Mutational analysis of a minibinder against a VanZ-like domain-containing protein

Target, a VanZ-like domain-containing protein from Verrucomicrobiota (possibly a single domain of it): MKPLIRLLLHAGWAPLAVLVFHRLIQHTPFREPLDFVMHYSGGLAITYFLWHALDFFGHWLGQLTLFARYLFAFALACTVGVFWEFGEFASDIFLHTHIQYSIGETMRDLIADATGATTTLMLLLLGRWLRGGK

Starting binder, 88 residues: SEELEEAREILKEFREKYEEIEANPDPDDLDNLETSAERLHLFSDYAAFDATFISDPEIKAAVYDLIEEADELESLTFALIRKIRAAA

This is the structural model for those sequences.
């Protein structure tokens, strides 16, 4: 089985689930109160996915130590968050949506993304500690 | 079966690396052992996921044997990490 398909089957559910839920609430009264939660959950999910992607494809970057795998997972997750905000900006310009209200909101979204990424990495470290303590 | 033999070779490489370091423990090998432990955990997780979709009982049993072997080697790898750190 091709590595990309195997990665998507194993780990692709996480970012897909968050994306689907985000689209479902987009036009409801719950969009605004859940905005931080959605970005936080997106950060959680994409970092989980990228962690697995680095196991499958990290060799493209060379011989990565475990620390480097954590660092790249975080950096890539933040990069995805930045490009997500670029997409929202482009949608407002070319599709006449009103997704980005202010620079302050964009910054809060990026902070939520990064916090979610950090949480996933902390949970991965906790899980590893528990496996090593057995 | 070609995929099963590939999986066996991967696990053999992890075991050989573990045995080399265990024979001559060195703090410089800690990064390699830490990475091996994580990759063994992921190997076991992926094999367990794949096993749920295997219907041939002989192949399925062979995959569970690999999972057990990977879990054991992960535990041994953590134990070797602790041994090297305690000696430093």

The site comprises target helix residues Arg6, Leu9, His10, Trp51, His52, Asp55, Phe56, Leu66, Arg69, Arg128 and Arg131, with target loop residues Leu64, Thr65 and Gly132 to Lys134. The binder faces it mainly with helices 2 and 3. All effects on binding described here come from predicted structures, not from experiments. Each variant is made from, and compared with, the best design so far. Residues belong to the binder unless marked as the target's.

1. Glu34Asp/Ser75Asp. Glu34, in helix 2, forms a salt bridge and a backbone hydrogen bond with target Arg128; Ser75, in helix 3, has no stable target contact. The variant is predicted to bind worse. Asp34 keeps both interactions and Asp75 adds none, so the contacts do not explain the difference.

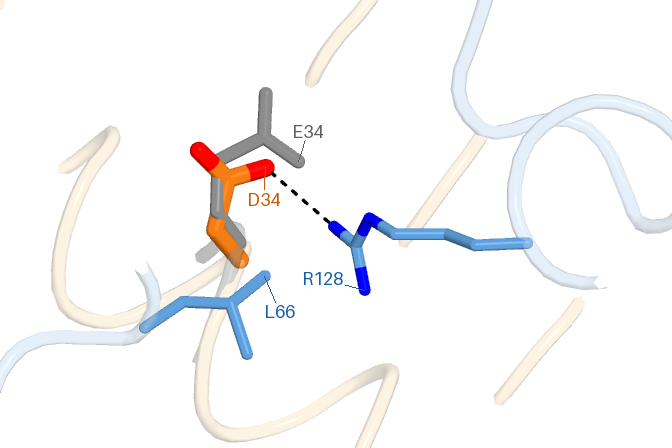
Glu34Asp beside target Leu66 and Arg128, with the old side chain in gray, the new one in orange and target residues in blue. Only one of the repeated predictions is pictured each time, with dashes for its possible hydrogen bonds; the text follows the consensus of the predictions, so the two can differ.

2. Glu38Ala/Phe78Trp. Glu38 (helix 2) lies against target Trp51 and Leu66 and forms salt bridges with target Arg128 and Arg131. Phe78 (helix 3) rests on the same arginines and target Gly132. The result is a large predicted loss, and the binder cannot be placed reliably. Alanine cannot pair with arginine and tryptophan may crowd the same patch, so either mutation could contribute.

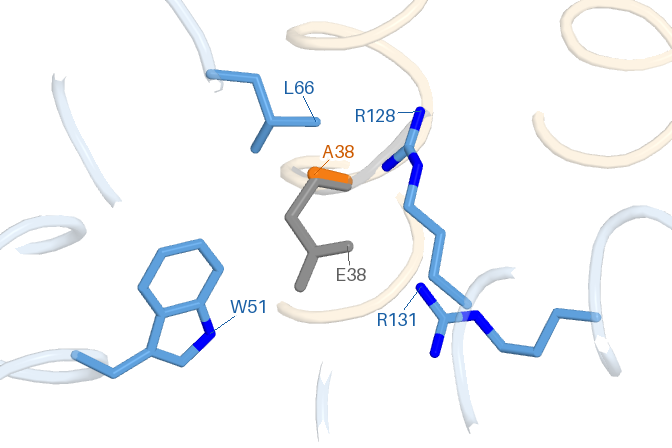
Glu38Ala, overlaid on the earlier design's pose, with target Trp51, Leu66, Arg128 and Arg131.

3. Asp45Glu/Tyr46Leu. In helix 2, Asp45 only grazes target His10, whereas Tyr46 sits among target His10, His52 and Phe56 and hydrogen-bonds to that His52. This variant is predicted to bind much worse, with no dependable binding geometry. Leucine lacks both the ring and the hydroxyl that probably suit this aromatic patch, although its effect is not isolated.

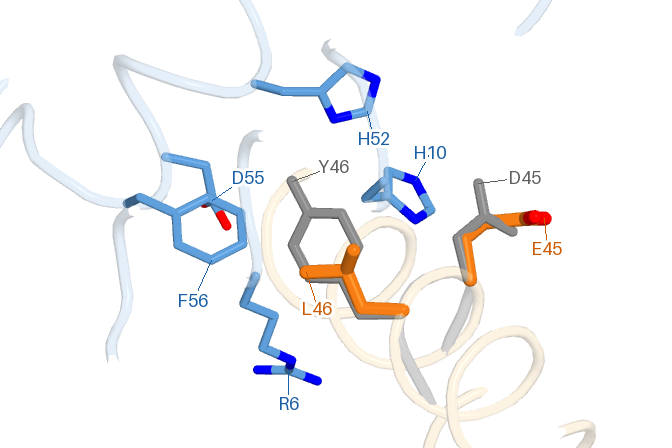
Asp45Glu/Tyr46Leu, overlaid on the earlier design's pose, with target Arg6, His10, His52, Asp55 and Phe56.

4. Glu38Ala/Phe78Val. Glu38 and Phe78 both engage target Arg128 and Arg131, and here the ring gives way to a small branched side chain. A large predicted loss follows, and the complex is again uncertain. Removal of the Glu38 carboxylate would account for both this result and variant 2, but position 78 may also tolerate neither replacement.

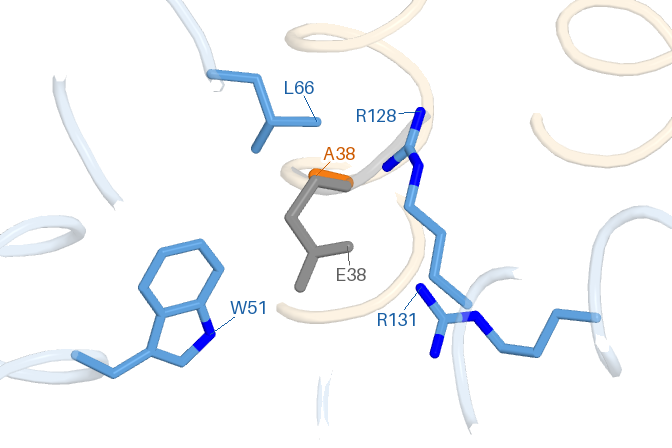
Glu38Ala, superposed on the earlier design's pose, with target Trp51, Leu66, Arg128 and Arg131.

5. Phe49Leu/Glu74Asn. Phe49 (helix 2) contacts target Leu9, and Glu74 (helix 3) forms a salt bridge with target Arg131. Binding is predicted to be much worse. The model is too uncertain to assign new contacts. Neutral asparagine cannot form the salt bridge and leucine offers less surface than phenylalanine, so two separate parts of the interface may be weakened.

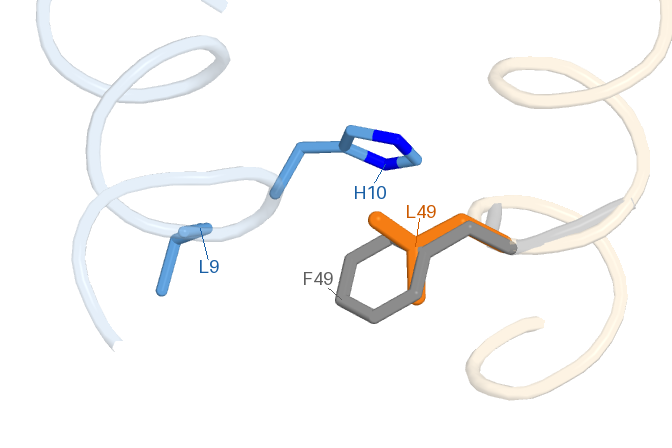
Phe49Leu, overlaid on the earlier design's pose, with target Leu9 and His10.

6. Ser36Thr/His41Tyr. In helix 2, Ser36 makes no lasting target contact, while His41 lies against target Arg131 and hydrogen-bonds to it. The pair gives a large predicted loss. Thr36 remains uninvolved, and Tyr41 touches target Trp51 and Arg131 without the hydrogen bond. New contacts appear, including a hydrogen bond from Glu38 to target Tyr70, but Thr35 and Arg39 lose their hydrogen bonds to the target backbone at Leu66 and Asp55, respectively. The larger ring may shift helix 2 away from these polar partners.

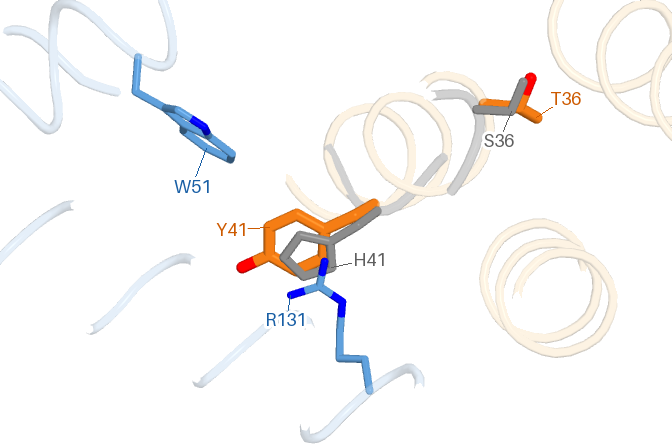
Ser36Thr/His41Tyr with target Trp51 and Arg131.

7. Glu3Leu/Phe49Leu. Glu3 (helix 1) hydrogen-bonds to the backbone of target Met1, and Phe49 touches target Leu9. The variant is predicted to bind much worse, and no trustworthy arrangement emerges. Because variant 5 shares Phe49Leu, the aromatic ring may matter, although the leucine side chain at position 3 also gives up hydrogen bonding.

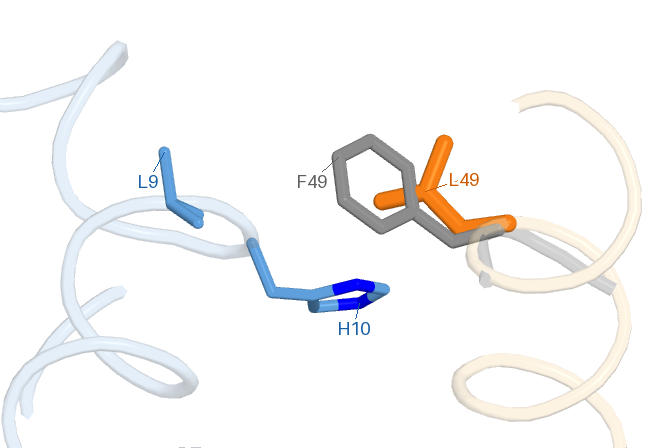
Phe49Leu, superposed on the earlier design's pose, with target Leu9 and His10.

8. Ala37Met/Glu74Ala. Ala37 (helix 2) brushes target Arg128, and Glu74 pairs with target Arg131. The predicted loss is large, leaving the binder's position unresolved. As in variant 5, an acidic partner of target Arg131 is removed, which is a plausible cause; methionine might also crowd target Arg128.

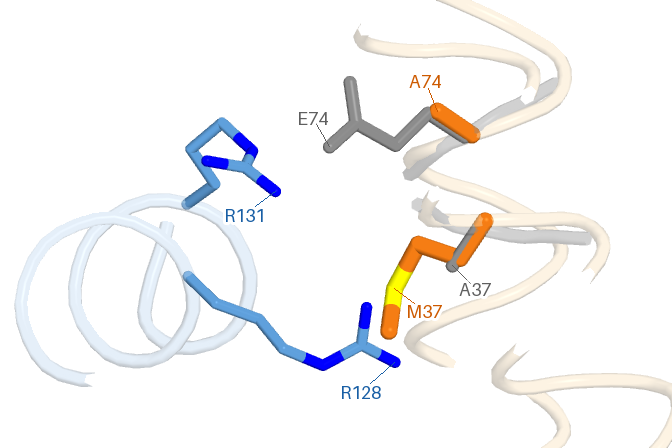
Ala37Met/Glu74Ala, overlaid on the earlier design's pose, with target Arg128 and Arg131.

9. Leu40Val/Asp71Lys. Neither Leu40 (helix 2) nor Asp71 (helix 3) consistently touches the target. This variant is predicted to bind better and becomes the best design so far, with both mutations carried forward. The new residues also stay out of the interface, but Thr35 now meets target Arg69, Tyr46 hydrogen-bonds to target Asp55, and Glu74 packs against target Arg131. A small adjustment of the two helices may seat the existing interface more closely.

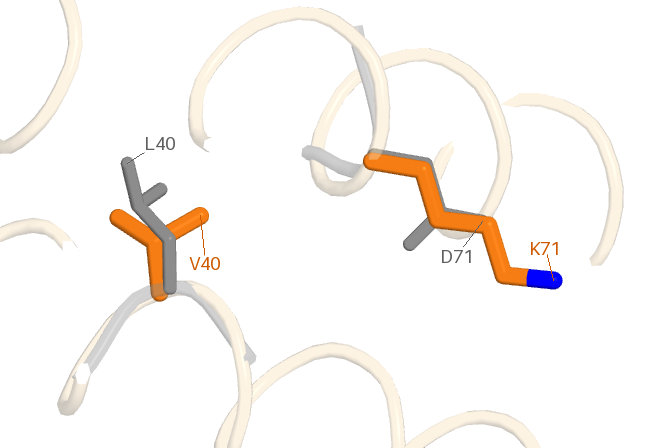
Leu40Val/Asp71Lys, with no target residue near enough to be drawn.

10. Glu38Asp/Leu42Met. Glu38 bridges target Arg128 and Arg131 while touching target Trp51 and Leu66; Leu42, one turn along helix 2, rests against target Asp55. A large predicted loss results. Asp38 keeps the nonpolar contacts but pairs with target Arg69 instead, Met42 meets target His52, and Arg39 loses its hydrogen bond to the backbone of target Asp55. Aspartate may be too short to reach the original arginines, suggesting that length matters as well as charge, though methionine could also drive the rearrangement.

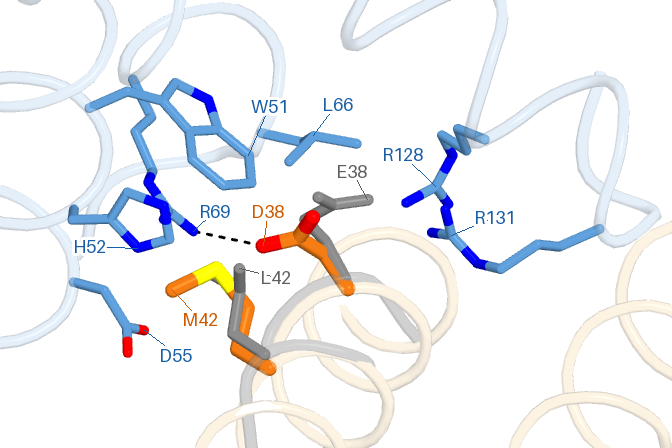
Glu38Asp/Leu42Met with target Trp51, His52, Asp55, Leu66, Arg69, Arg128 and Arg131.

11. Glu34Asp/His41Tyr. In the best design so far, Glu34 touches target Leu66 as well as pairing with target Arg128, and His41 hydrogen-bonds to target Arg131. The combination is predicted to bind much worse. Asp34 retains its contacts, whereas Tyr41 lies against the arginine without a hydrogen bond. Asp45 gains a hydrogen bond to target His10, but Arg39 loses the one to the backbone of target Asp55. The resemblance to variant 6 suggests that tyrosine disturbs this polar network, although neither variant tests it alone.

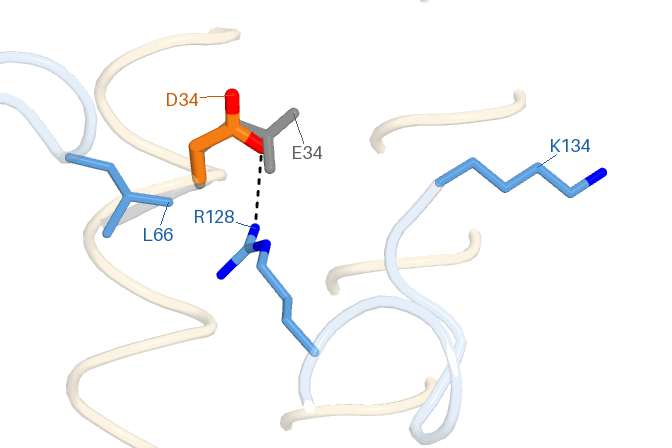
Glu34Asp with target Leu66, Arg128 and Lys134.

12. Glu34Val/Glu74Leu. These glutamates form salt bridges with target Arg128 and Arg131, respectively. Making both hydrophobic brings a large predicted loss, with no well-defined complex. The likely reason is that neither replacement can offset the positive charge of the arginines.

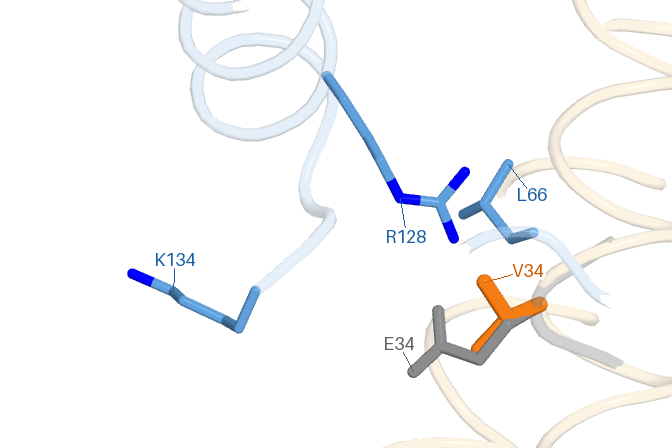
Glu34Val, overlaid on the earlier design's pose, with target Leu66, Arg128 and Lys134.

13. Phe49Ser/Phe78Leu. Phe49 now contacts target Leu9 and His10, while Phe78 covers target Arg128, Arg131, Gly132 and Gly133. The variant is predicted to bind much worse, and its contacts cannot be assigned with confidence. Flat rings pack well against histidine, arginine and exposed glycine backbone, and the smaller replacements probably supply too little surface at one or both patches.

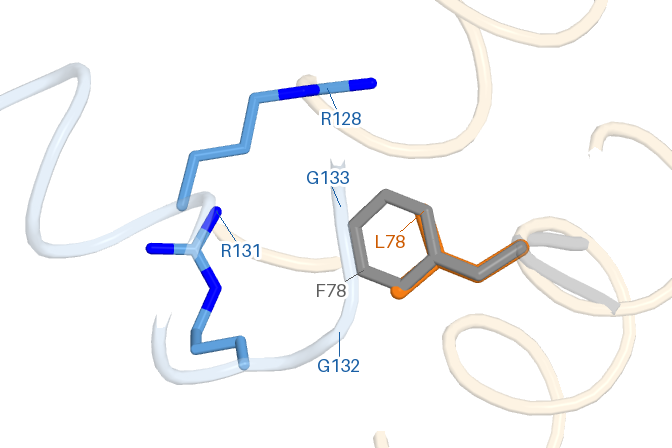
Phe78Leu, overlaid on the earlier design's pose, with target Arg128, Arg131, Gly132 and Gly133.

14. Ile67Val/Lys83Glu. Both positions lie in helix 3 and lack persistent target contacts. The outcome is a predicted gain, and both mutations join Leu40Val/Asp71Lys in the best design so far. Neither new residue engages the target; Tyr46 loses its hydrogen bond to target Asp55, and Phe49 its contact with target Leu9. These changes do not explain the gain, though a more negative binder might suit the arginine-rich site.

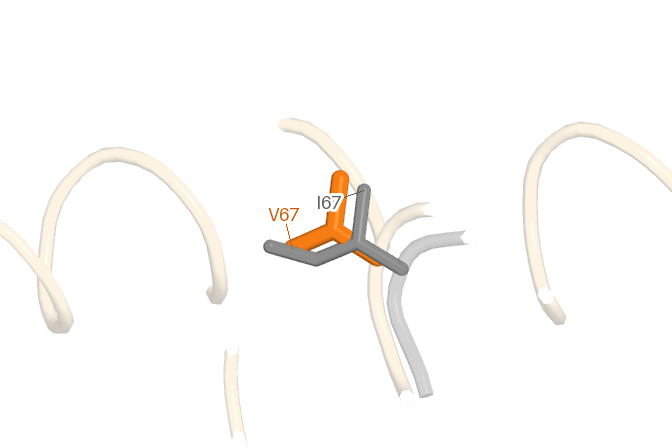
Ile67Val, with no target residue near enough to be drawn.

15. Ile10Glu/Asp31Val. Ile10 (helix 1) has no regular target contact, and Asp31 (helix 2) touches target Thr65. Binding is predicted to be much worse. Val31 keeps that contact and Glu10 makes none. Arg85 gains a hydrogen bond to the backbone of target Lys134, while Arg39 loses its own to the backbone of target Asp55. A charge in place of isoleucine could disturb packing between the binder's helices, but the contacts leave the cause unclear.

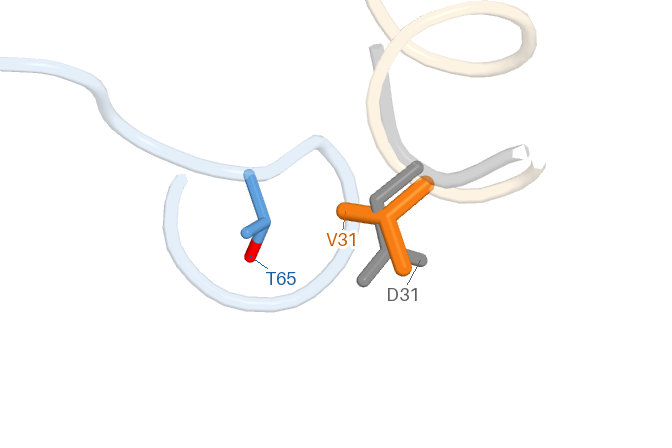
Asp31Val with target Thr65.

16. Asp45Glu/Lys60Arg. In the best design so far, neither Asp45 (helix 2) nor Lys60 (helix 3) maintains a target contact. Predicted binding is essentially unchanged, and the mutations are not retained. Both preserve charge and remain outside the interface. The apparent tolerance of Glu45 points toward Tyr46Leu as the more likely cause in variant 3, although the backgrounds differ.

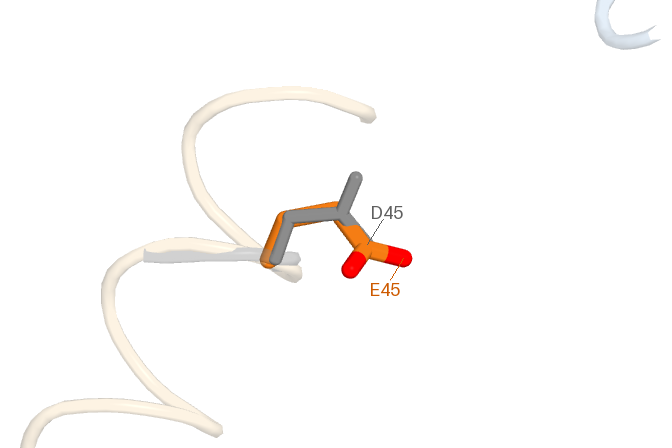
Asp45Glu, with no target residue near enough to be drawn.

17. Glu38Asn/His41Glu. Glu38 forms salt bridges with target Arg128 and Arg131, and His41 hydrogen-bonds to the latter. Moving the negative charge about one helical turn in this way gives a large predicted loss and no reliable placement. An acid at position 41 apparently cannot stand in for the original pair, suggesting that the arginines need precisely positioned partners.

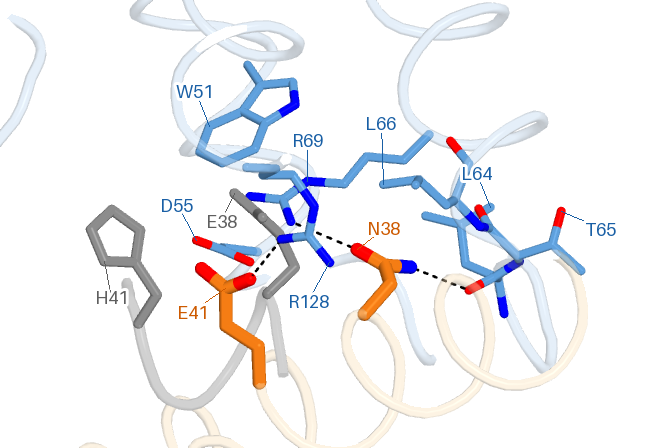
Glu38Asn/His41Glu, overlaid on the earlier design's pose, with target residues including Trp51, Asp55, Leu66, Arg69 and Arg128.

The best design overall is variant 14, which carries Leu40Val/Ile67Val/Asp71Lys/Lys83Glu. It is predicted to bind much better than the starting binder, and its interface is modelled with confidence.

Final sequence: SEELEEAREILKEFREKYEEIEANPDPDDLDNLETSAERVHLFSDYAAFDATFISDPEIKAAVYDLVEEAKELESLTFALIREIRAAA

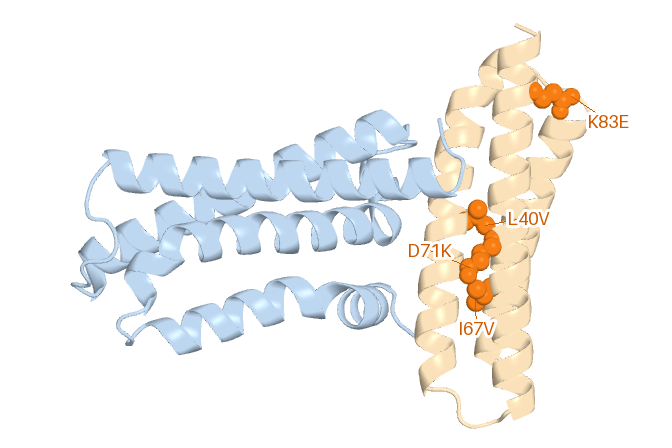
The final complex, with the target in pale blue, the binder in pale orange and side chains that differ from the start as orange spheres.

The predictions favor a binder that surrounds target Arg128 and Arg131 with glutamates at positions 34, 38 and 74, a hydrogen-bonding histidine at 41 and a phenylalanine at 78. At a second patch they favor aromatic side chains, with Tyr46 among target His10, His52 and Phe56, and Phe49 against target His10. The modelled interface also uses Asp50 to pair with target Arg6, Arg39 and Leu42 to engage target Asp55, and Thr35 to hydrogen-bond to the backbone of target Leu66.

Because the mutations come in pairs, preferences at single positions remain inferences. The predictions disfavor variants that shorten or neutralize the interface glutamates, replace His41 with tyrosine or glutamate, or exchange the aromatic residues for smaller ones. Both predicted gains arise at positions in helices 2 and 3 that lack direct target contact, so the favored approach is to preserve the charged and aromatic face and vary the residues that support it, with caution about placing a charge at a hydrophobic position such as Ile10.